# Reading an Interface on an NAD-Binding Oxidoreductase

The target is an NAD-binding protein of the oxidoreductase family from Enterobacteriaceae, possibly just one domain of it. Proteins of this family use the NAD cofactor to carry out redox chemistry.

Target sequence: MGTRLRIGVVGLGSIAQKAWLPVLGAAESWTLQAAWSPGKEKALRICETWRMPYADSLDALAAQCDAVFVHTSTASHYEVVNPLLNAGVHVCVDKPLADKLSEAETLVELAARRRLTLMVGF

The site combines two helical patches, one around A19–L24 and one around V108–A112, with a strand running through L118–G121. Much of it is greasy, but charges sit at its rim: E28, K95, E109 and R115.

The binder is a 63-residue miniprotein. Its strand 3 pairs with the target's L118 and V120, while its helix 2 lays F54, V55, F58 and V62 over a nonpolar surface that includes W20, W30 and F69.

Starting binder: SRFRERYRVEVRRFDLAGLPAYAFEASRRGSEDPARLILLVSEGELTPEQIRAFVRLFAEFVQ

In silico complex, binder last:
């Protein structure tokens, strides 16, 4: 029997809070495991509101999650998604996948090489 | 393209509460489970129903 999918969140801005956390927090076949975000003080308050633990670092988040939703600025997508894929974590990230085509190509190849799901949404 | 030399790519289309989504499933030639790149087509903000459908599709693929 498989355990429930452990989902993490990176980025806790307005879109994450208004659109994504209500769905992720409704716990169907997954558990909202933890979150991490720059700006620790605000992030801690948001995590308390959603009753989810705050991870001390991106690496700590990756270690406890099967998949991560990324809702940070486009400029940070590569710096967040690359380590997550390298840690064996499935990723869903806001469009666009990256600022530069070369970064996007690198992330797609990395996901393919590691047999991970990389999902790009609005 | 050099990616297609290493990977076999198949495309599947999904309807997510009225929004098309496309899964590009890449398998390394010679066996392995596919990696999946899923692109959602939208011209605006997603409704809560569409977001739920999107998250459910993601969960299905990663399980």
């Amino acid at each position: 029997m498989g355990t429930r999918l452990r989902i993490g969140v990176v980025g806790l801005g307005s879109i994450a809070q208004k659109a994504w956390l209500p769905v992720l927090g409704a716990a169907e076949s997954w558990t909202l495991q933890a979150a991490w975000s720059p700006g620790k003080e605000k992030a801690l308050r948001i995590c308390e509101t959603w009753r989810m633990p705050y991870a001390d670092s991106l690496d700590a988040l990756a270690a406890q999650c099967d998949a991560v939703f990324v809702h940070t600025s486009t400029a940070s997508h590569y710096e967040v998604v690359n380590p997550l894929l390298n840690a064996g974590v499935h990723v869903c990230v806001d469009k666009p996948l990256a600022d530069k085509l070369s970064e996007a190509e690198t992330l797609v190849e990395l996901a393919a090489r590691r047999r991970l799901t990389l999902m790009v949404g609005f | 393209s050099r990616f297609r030399e290493r990977y076999r790519v198949e495309v599947r289309r999904f309807d997510l509460a009225g929004l098309p989504a496309y899964a590009f499933e890449a398998s390394r030639r010679g066996s392995e489970d596919p990696a999946r790149l899923i692109l959602l087509v939208s011209e605006g903000e997603l409704t809560p129903e569409q977001i739920r459908a999107f998250v459910r599709l993601f969960a299905e693929f990663v399980q």

Every structure and every verdict here is a model's computed opinion; nothing has been measured at the bench. Each mutant is compared with the working design, meaning the best one so far.

## Strands 1 and 2

What happens if R28→P is made on strand 2, where the arginine has no steady contact with the target?

Result: the replacement is predicted to be harmless, with no real change, and the working design stays as it is. P28 only grazes the target's R115. With so little contact before or after, a level outcome is unsurprising.

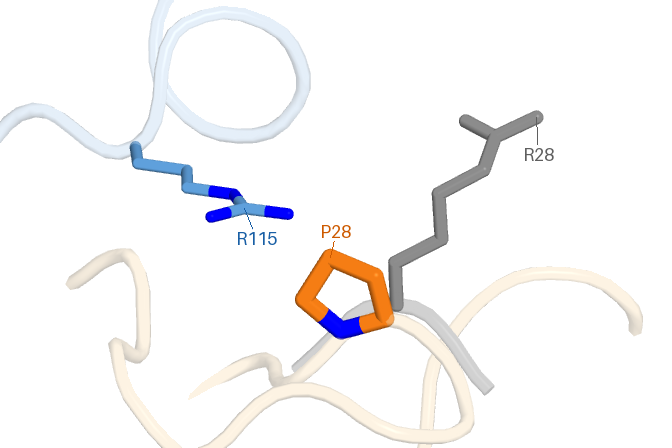
Close-up of R28→P, with the old side chain in gray, the new one in orange and the target's R115 in blue. Here and below, any dashes link polar atoms that lie close in one sampled model; the text follows the consensus of the predictions, so the two can differ.

Now consider E25→L, also on strand 2. The glutamate touches nothing steadily on the target. Can a residue away from the interface matter?

Result: the mutant is predicted to bind more tightly and becomes the working design. L25 makes no steady target contact either. Elsewhere, the binder's D33 gains a salt bridge with the target's R115, while R36 loses its backbone pairing with L118. These mixed shifts do not explain the gain.

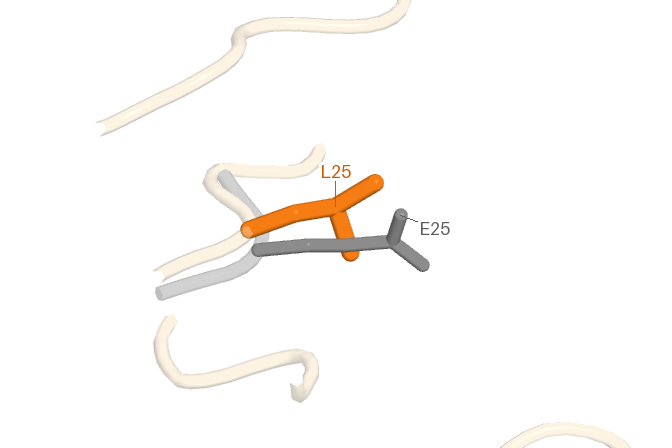
Close-up of E25→L, where no target residue is close enough to be drawn.

On strand 1, Y7 rests against the target's A112. What does Y7→Q do?

Result: the replacement is computed to be strongly unfavorable, and it is not kept. The model no longer settles on a trustworthy placement, so there are no new contacts to interpret. A likely reason is that glutamine swaps an aromatic ring for a polar amide, a poorer match for a nonpolar neighbor.

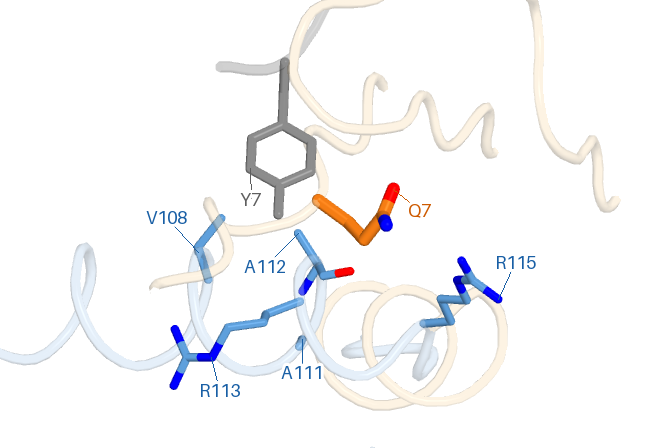
Close-up of Y7→Q, laid onto the earlier design's pose, near the target's V108, A111, A112, R113 and R115.

## The loop between strand 3 and helix 2

E45 has no steady contact with the target. E45→D keeps the negative charge and shortens the side chain. Is that too small a step to notice?

Result: the mutant is predicted to bind more weakly, so the working design is unchanged. D45 touches nothing steadily. Some contacts move elsewhere: L37 trades the target's T117 for V108, and R36 leaves R115. The contacts give no clear reason for the loss.

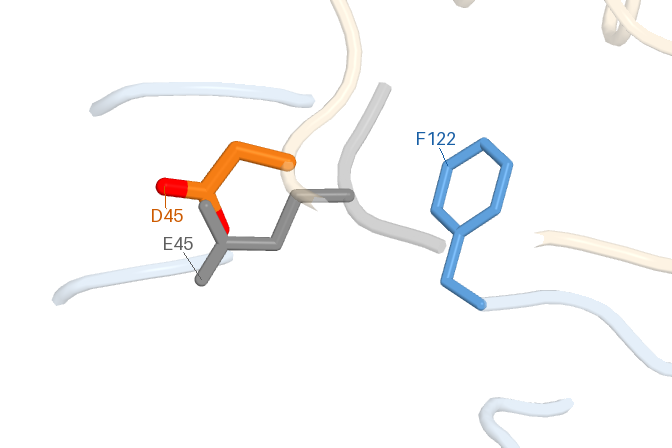
Close-up of E45→D, with the target's F122 drawn.

In the same loop, S42 makes only slight contact with the target's K95, V120, G121 and F122. What might S42→Y offer?

Result: the modelled interaction gets stronger, and this mutant is the new working design. Y42 lies against the target's F122 and pairs with it backbone to backbone. The pose also shifts: Y7 now reaches V108 and hydrogen-bonds to E109, R28 forms a salt bridge with E109, and F3 lets go of that helix. The likely reason is that an aromatic side chain offers F122 far more nonpolar surface than serine can.

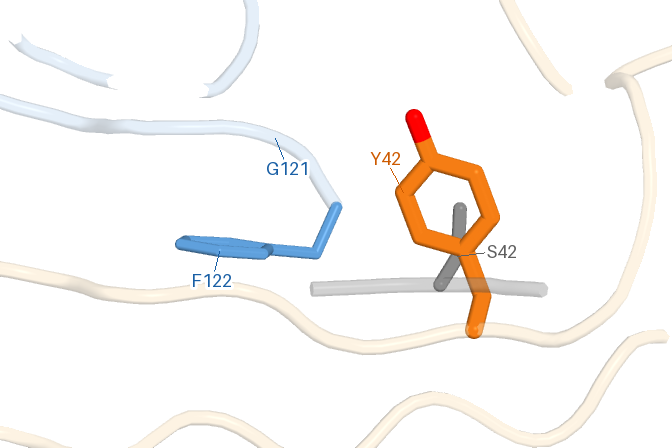
Close-up of S42→Y, with the old binder laid onto the new pose, beside the target's G121 and F122.

## Strands and helix 2 changed together

Consider R28→Y + L57→E + V62→P. R28 holds its salt bridge with the target's E109, L57 lightly touches M119, and V62 packs against L5, H90 and T117. How does the trio fare?

Result: it is predicted to be severely damaging, and the working design stands. Y28 and E57 have no steady target contact, and P62 keeps L5 and H90 but loses T117. Proline fits poorly within a helix, which may contribute, but the bundle cannot assign blame to any one replacement.

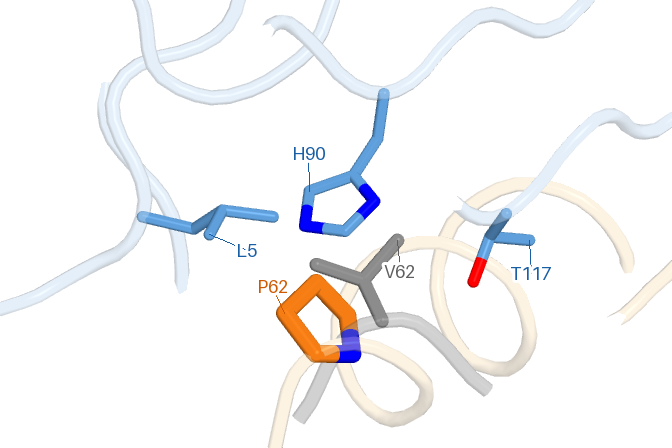
Close-up of V62→P, with the target's L5, H90 and T117.

Another trio is I38→V + Y42→H + R56→N. I38 pairs with the target's L118 and V120 and packs on M119; Y42 covers F122; R56 bridges to E28 and packs on W30. Can gentler versions of each do the same work?

Result: the mutant is predicted to bind more weakly and is set aside. V38 touches V108 instead, without the former pairing. H42 still packs on F122 and hydrogen-bonds to its backbone. N56 keeps W30 but, being uncharged, cannot bridge to E28. That lost charge pair may matter, though the three effects are not separated.

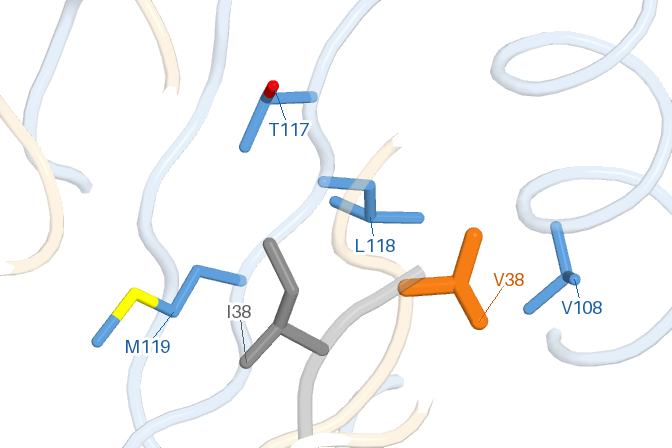
Close-up of I38→V, with the target's V108, T117, L118 and M119.

What about R28→P + L39→D + I51→R? Here R28 bridges to the target's E109, L39 packs on V120 and F122, and I51 packs on A19, W20 and V23.

Result: the combination is predicted to be advantageous and is carried forward. P28 rests on A112, giving up the salt bridge. D39 gains one with the target's K95, and R51 keeps all three of its predecessor's neighbors. The new pairing of opposite charges at K95 is a plausible benefit, but no single replacement can claim the gain.

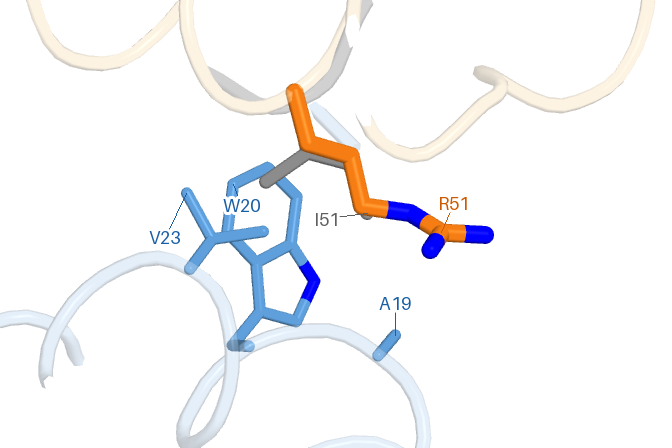
Close-up of I51→R, with the target's A19, W20 and V23.

## Helix 2 and the loop before strand 3

A59 only brushes the target's L5. Does A59→R, with its much longer side chain, find something useful?

Result: it is tolerated, with predicted binding about level, and the working design does not change. R59 packs on L5 and S29 and hydrogen-bonds to the backbone of S29. Extra contacts, evidently, need not bring a better prediction.

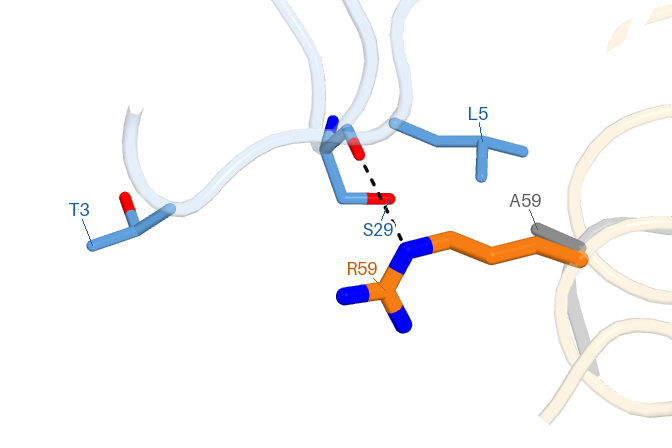
Close-up of A59→R, with the target's T3, L5 and S29.

At the start of helix 2, P48 lightly touches the target's V23. Will P48→W profit from its large aromatic surface?

Result: the replacement is computed to be neutral, and it is not adopted. W48 spreads over P22, V23 and A26, and R51 gains a hydrogen bond to the backbone of A19. The contacts do not show why this added coverage goes unrewarded.

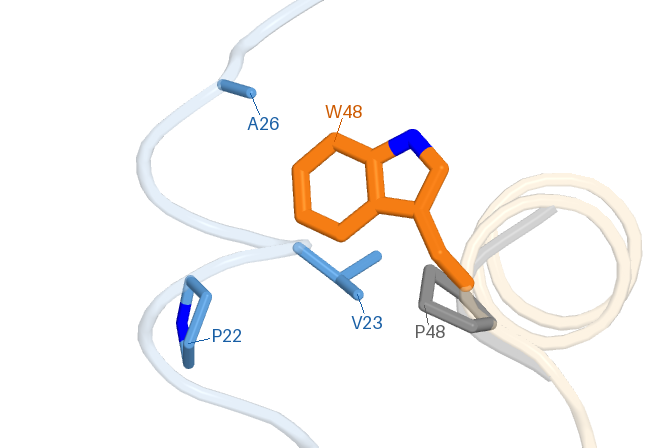
Close-up of P48→W, with the target's P22, V23 and A26.

E32, in the loop before strand 3, has no steady target contact. Does reversing its charge with E32→R matter?

Result: it is predicted to be harmless, leaving the working design in place. R32 also lacks a steady contact, which fits the absence of any clear effect.

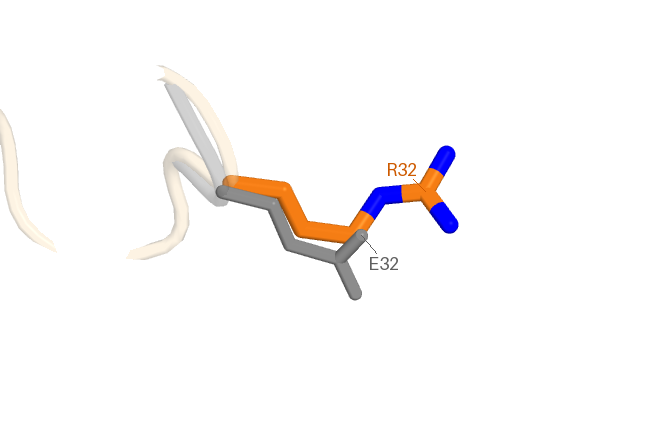
Close-up of E32→R, where no target residue is close enough to be drawn.

V55 sits in the greasy heart of helix 2, against the target's W20, L24, W30 and F69. Is there room for V55→I?

Result: the modelled interaction holds steady, neither stronger nor weaker, and V55 remains. I55 keeps all four neighbors and adds V23. Both side chains are nonpolar and similar in shape, so the close match is reasonable.

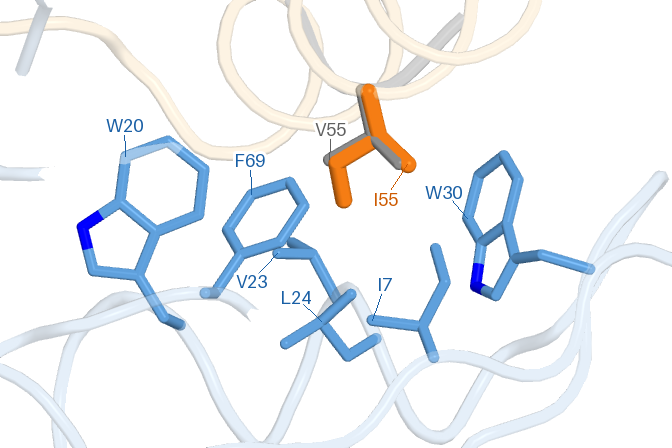
Close-up of V55→I, with the target's I7, W20, V23, L24, W30 and F69.

## Strand 3 beside the target's L118–V120

I38→V can now be asked alone. I38 pairs with the target's L118 and V120 through its backbone and packs on M119. Does the smaller side chain suffice?

Result: it is tolerated, with no real change, and I38 stays. V38 preserves the pairing and the contact with M119, although the binder's L40 loses its own touch on M119. One nonpolar side chain appears to stand in for another.

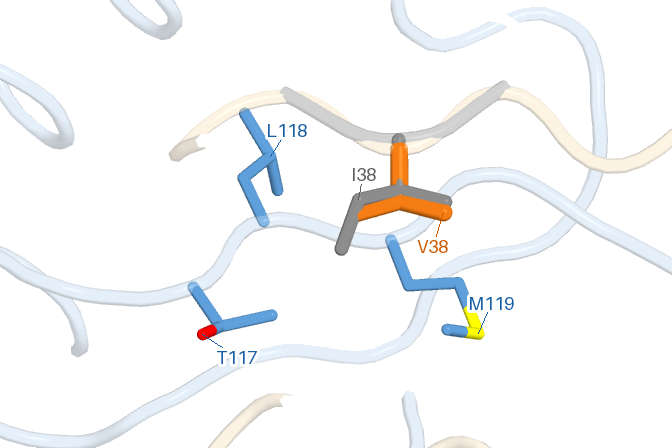
Close-up of I38→V, with the target's T117, L118 and M119.

Next comes R36→H + R51→I + Q63→Y. R36 packs on the target's A112 and R115, hydrogen-bonds to the backbone of R115 and pairs with L118. R51 covers A19, W20 and V23; Q63 has no steady contact. Do these changes work together?

Result: the mutant is predicted to be harmful, and the working design is kept. H36 retains its packing and pairing but hydrogen-bonds to the backbone of L116 instead. I51 keeps its three neighbors, and Y63 gains hydrogen bonds to the backbones of L5 and S29. Nothing in these contacts accounts for the loss.

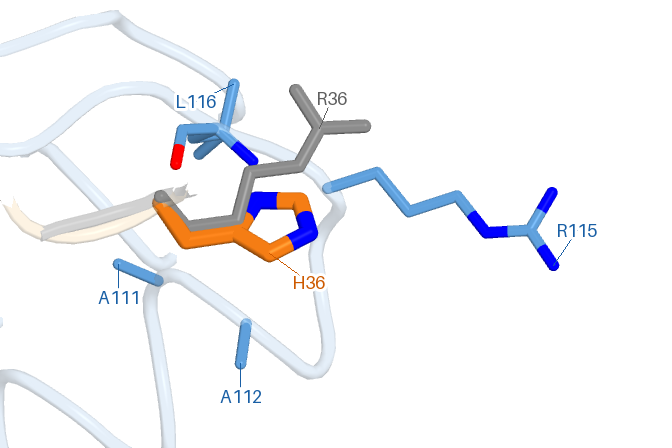
Close-up of R36→H, with the target's A111, A112, R115 and L116.

Try D39→M + R51→I + V62→L. D39 bridges to the target's K95, R51 covers A19, W20 and V23, and V62 packs on L5, H90 and T117. Is a greasier set better?

Result: it is computed to be unfavorable and is dropped. M39 packs on F122, while I51 and L62 keep their predecessors' neighbors. Uncharged methionine cannot replace the salt bridge with K95, a possible cause, though the three replacements remain entangled.

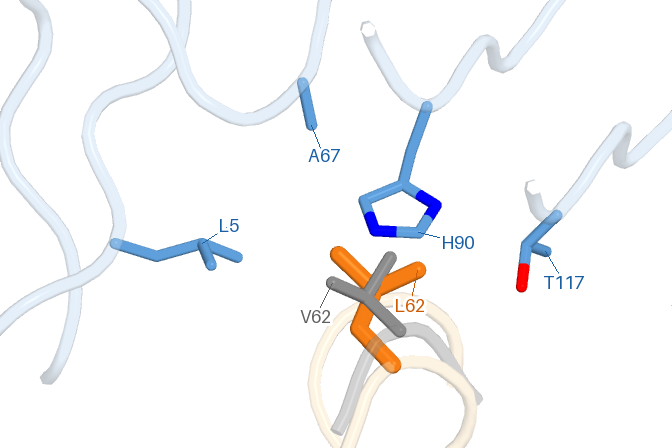
Close-up of V62→L, with the target's L5, A67, H90 and T117.

I38→L poses the strand question again, with a differently branched side chain against the target's M119 and the same backbone pairing at stake. Does shape matter here?

Result: predicted binding is about the same, and I38 is retained. L38 preserves the pairing with L118 and V120 and the packing on M119. Its nonpolar character, shared with isoleucine, probably explains the tolerance.

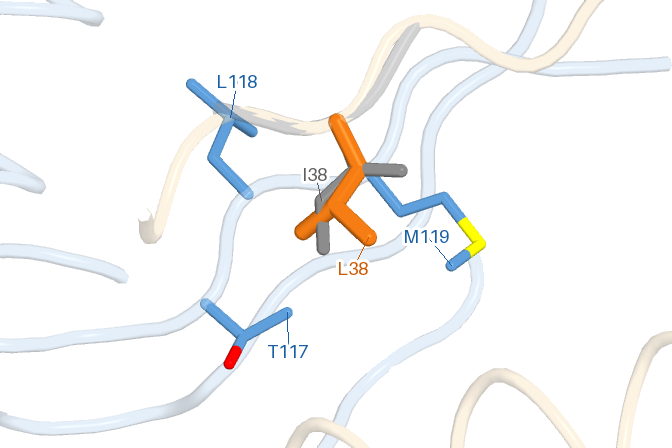
Close-up of I38→L, with the target's T117, L118 and M119.

R36 still packs on the target's A112 and R115, hydrogen-bonds to the backbone of R115 and pairs with L118. What if R36→F gives up the charge altogether?

Result: the mutant is predicted to bind more tightly and becomes the working design. F36 packs on V108, A111 and A112 and keeps the pairing with L118, though the hydrogen bond to R115 is gone. A large nonpolar ring probably suits this greasy helical patch better than a charged side chain.

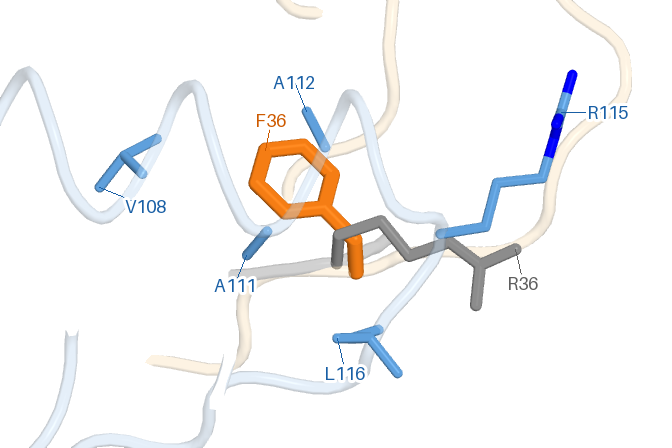
Close-up of R36→F, with the target's V108, A111, A112, R115 and L116.

Is any sizeable nonpolar side chain enough there? F36→M tests the point, starting from the phenylalanine's contacts with V108, A111 and A112 and its pairing with L118.

Result: the replacement is predicted to be badly damaging, so F36 stays. M36 keeps only A112 and loses the pairing, while the binder's Y7 and L37 both let go of V108. Methionine lacks the aromatic ring, which may be why it covers the patch less well.

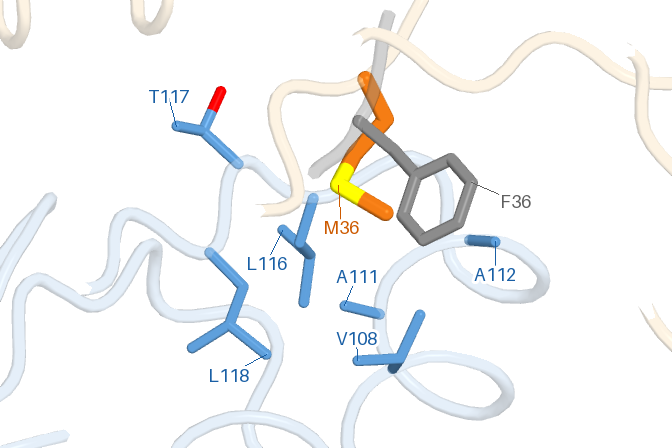
Close-up of F36→M, with the target's V108, A111, A112, L116, T117 and L118.

## The design that stands, and what this target wants

The overall best is the R36→F mutant, which also carries E25→L, S42→Y, R28→P, L39→D and I51→R. It is predicted to bind far more tightly than the starting binder.

Final binder: SRFRERYRVEVRRFDLAGLPAYAFLASPRGSEDPAFLIDLVYEGELTPEQRRAFVRLFAEFVQ

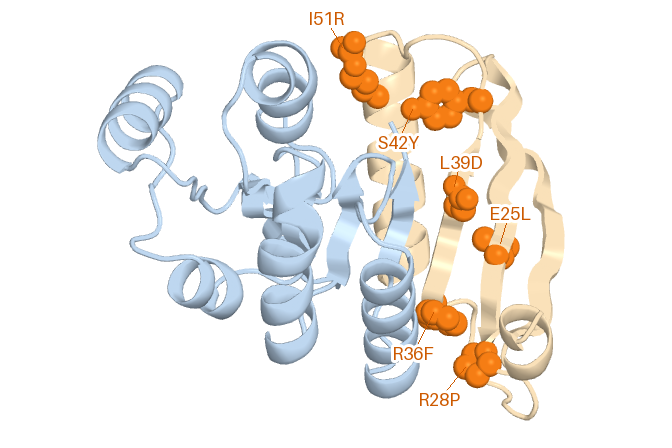
The whole final complex, with the target in pale blue, the binder in pale orange and the side chains that differ from the start as orange spheres.

The predictions favor a greasy center with well-placed charges around it. On helix 2, F54, V55, F58 and V62 cover the target's nonpolar surface. Isoleucine also serves at 55; at 62, proline and leucine appear only in losing combinations, so valine is the cautious choice.

On strand 3, position 36 wants phenylalanine against V108, A111 and A112, and methionine is best avoided. Position 38 accepts isoleucine, valine or leucine while its backbone pairs with L118 and V120. Nearby, tyrosine is favored at 7 over glutamine, and at 42 over serine, where it meets F122.

At the rim, the model favors opposite charges: D39 facing K95 and R56 facing E28. Both lessons rest on combined replacements, as does the preference for arginine over isoleucine at 51, so they stay provisional.

Contacts are not the whole story. L25 helps and D45 hurts without touching the target steadily, while added contacts at 48 and 59 bring no predicted gain. The predictions favor protecting the residues that carry the interface before adding more surface at its edge.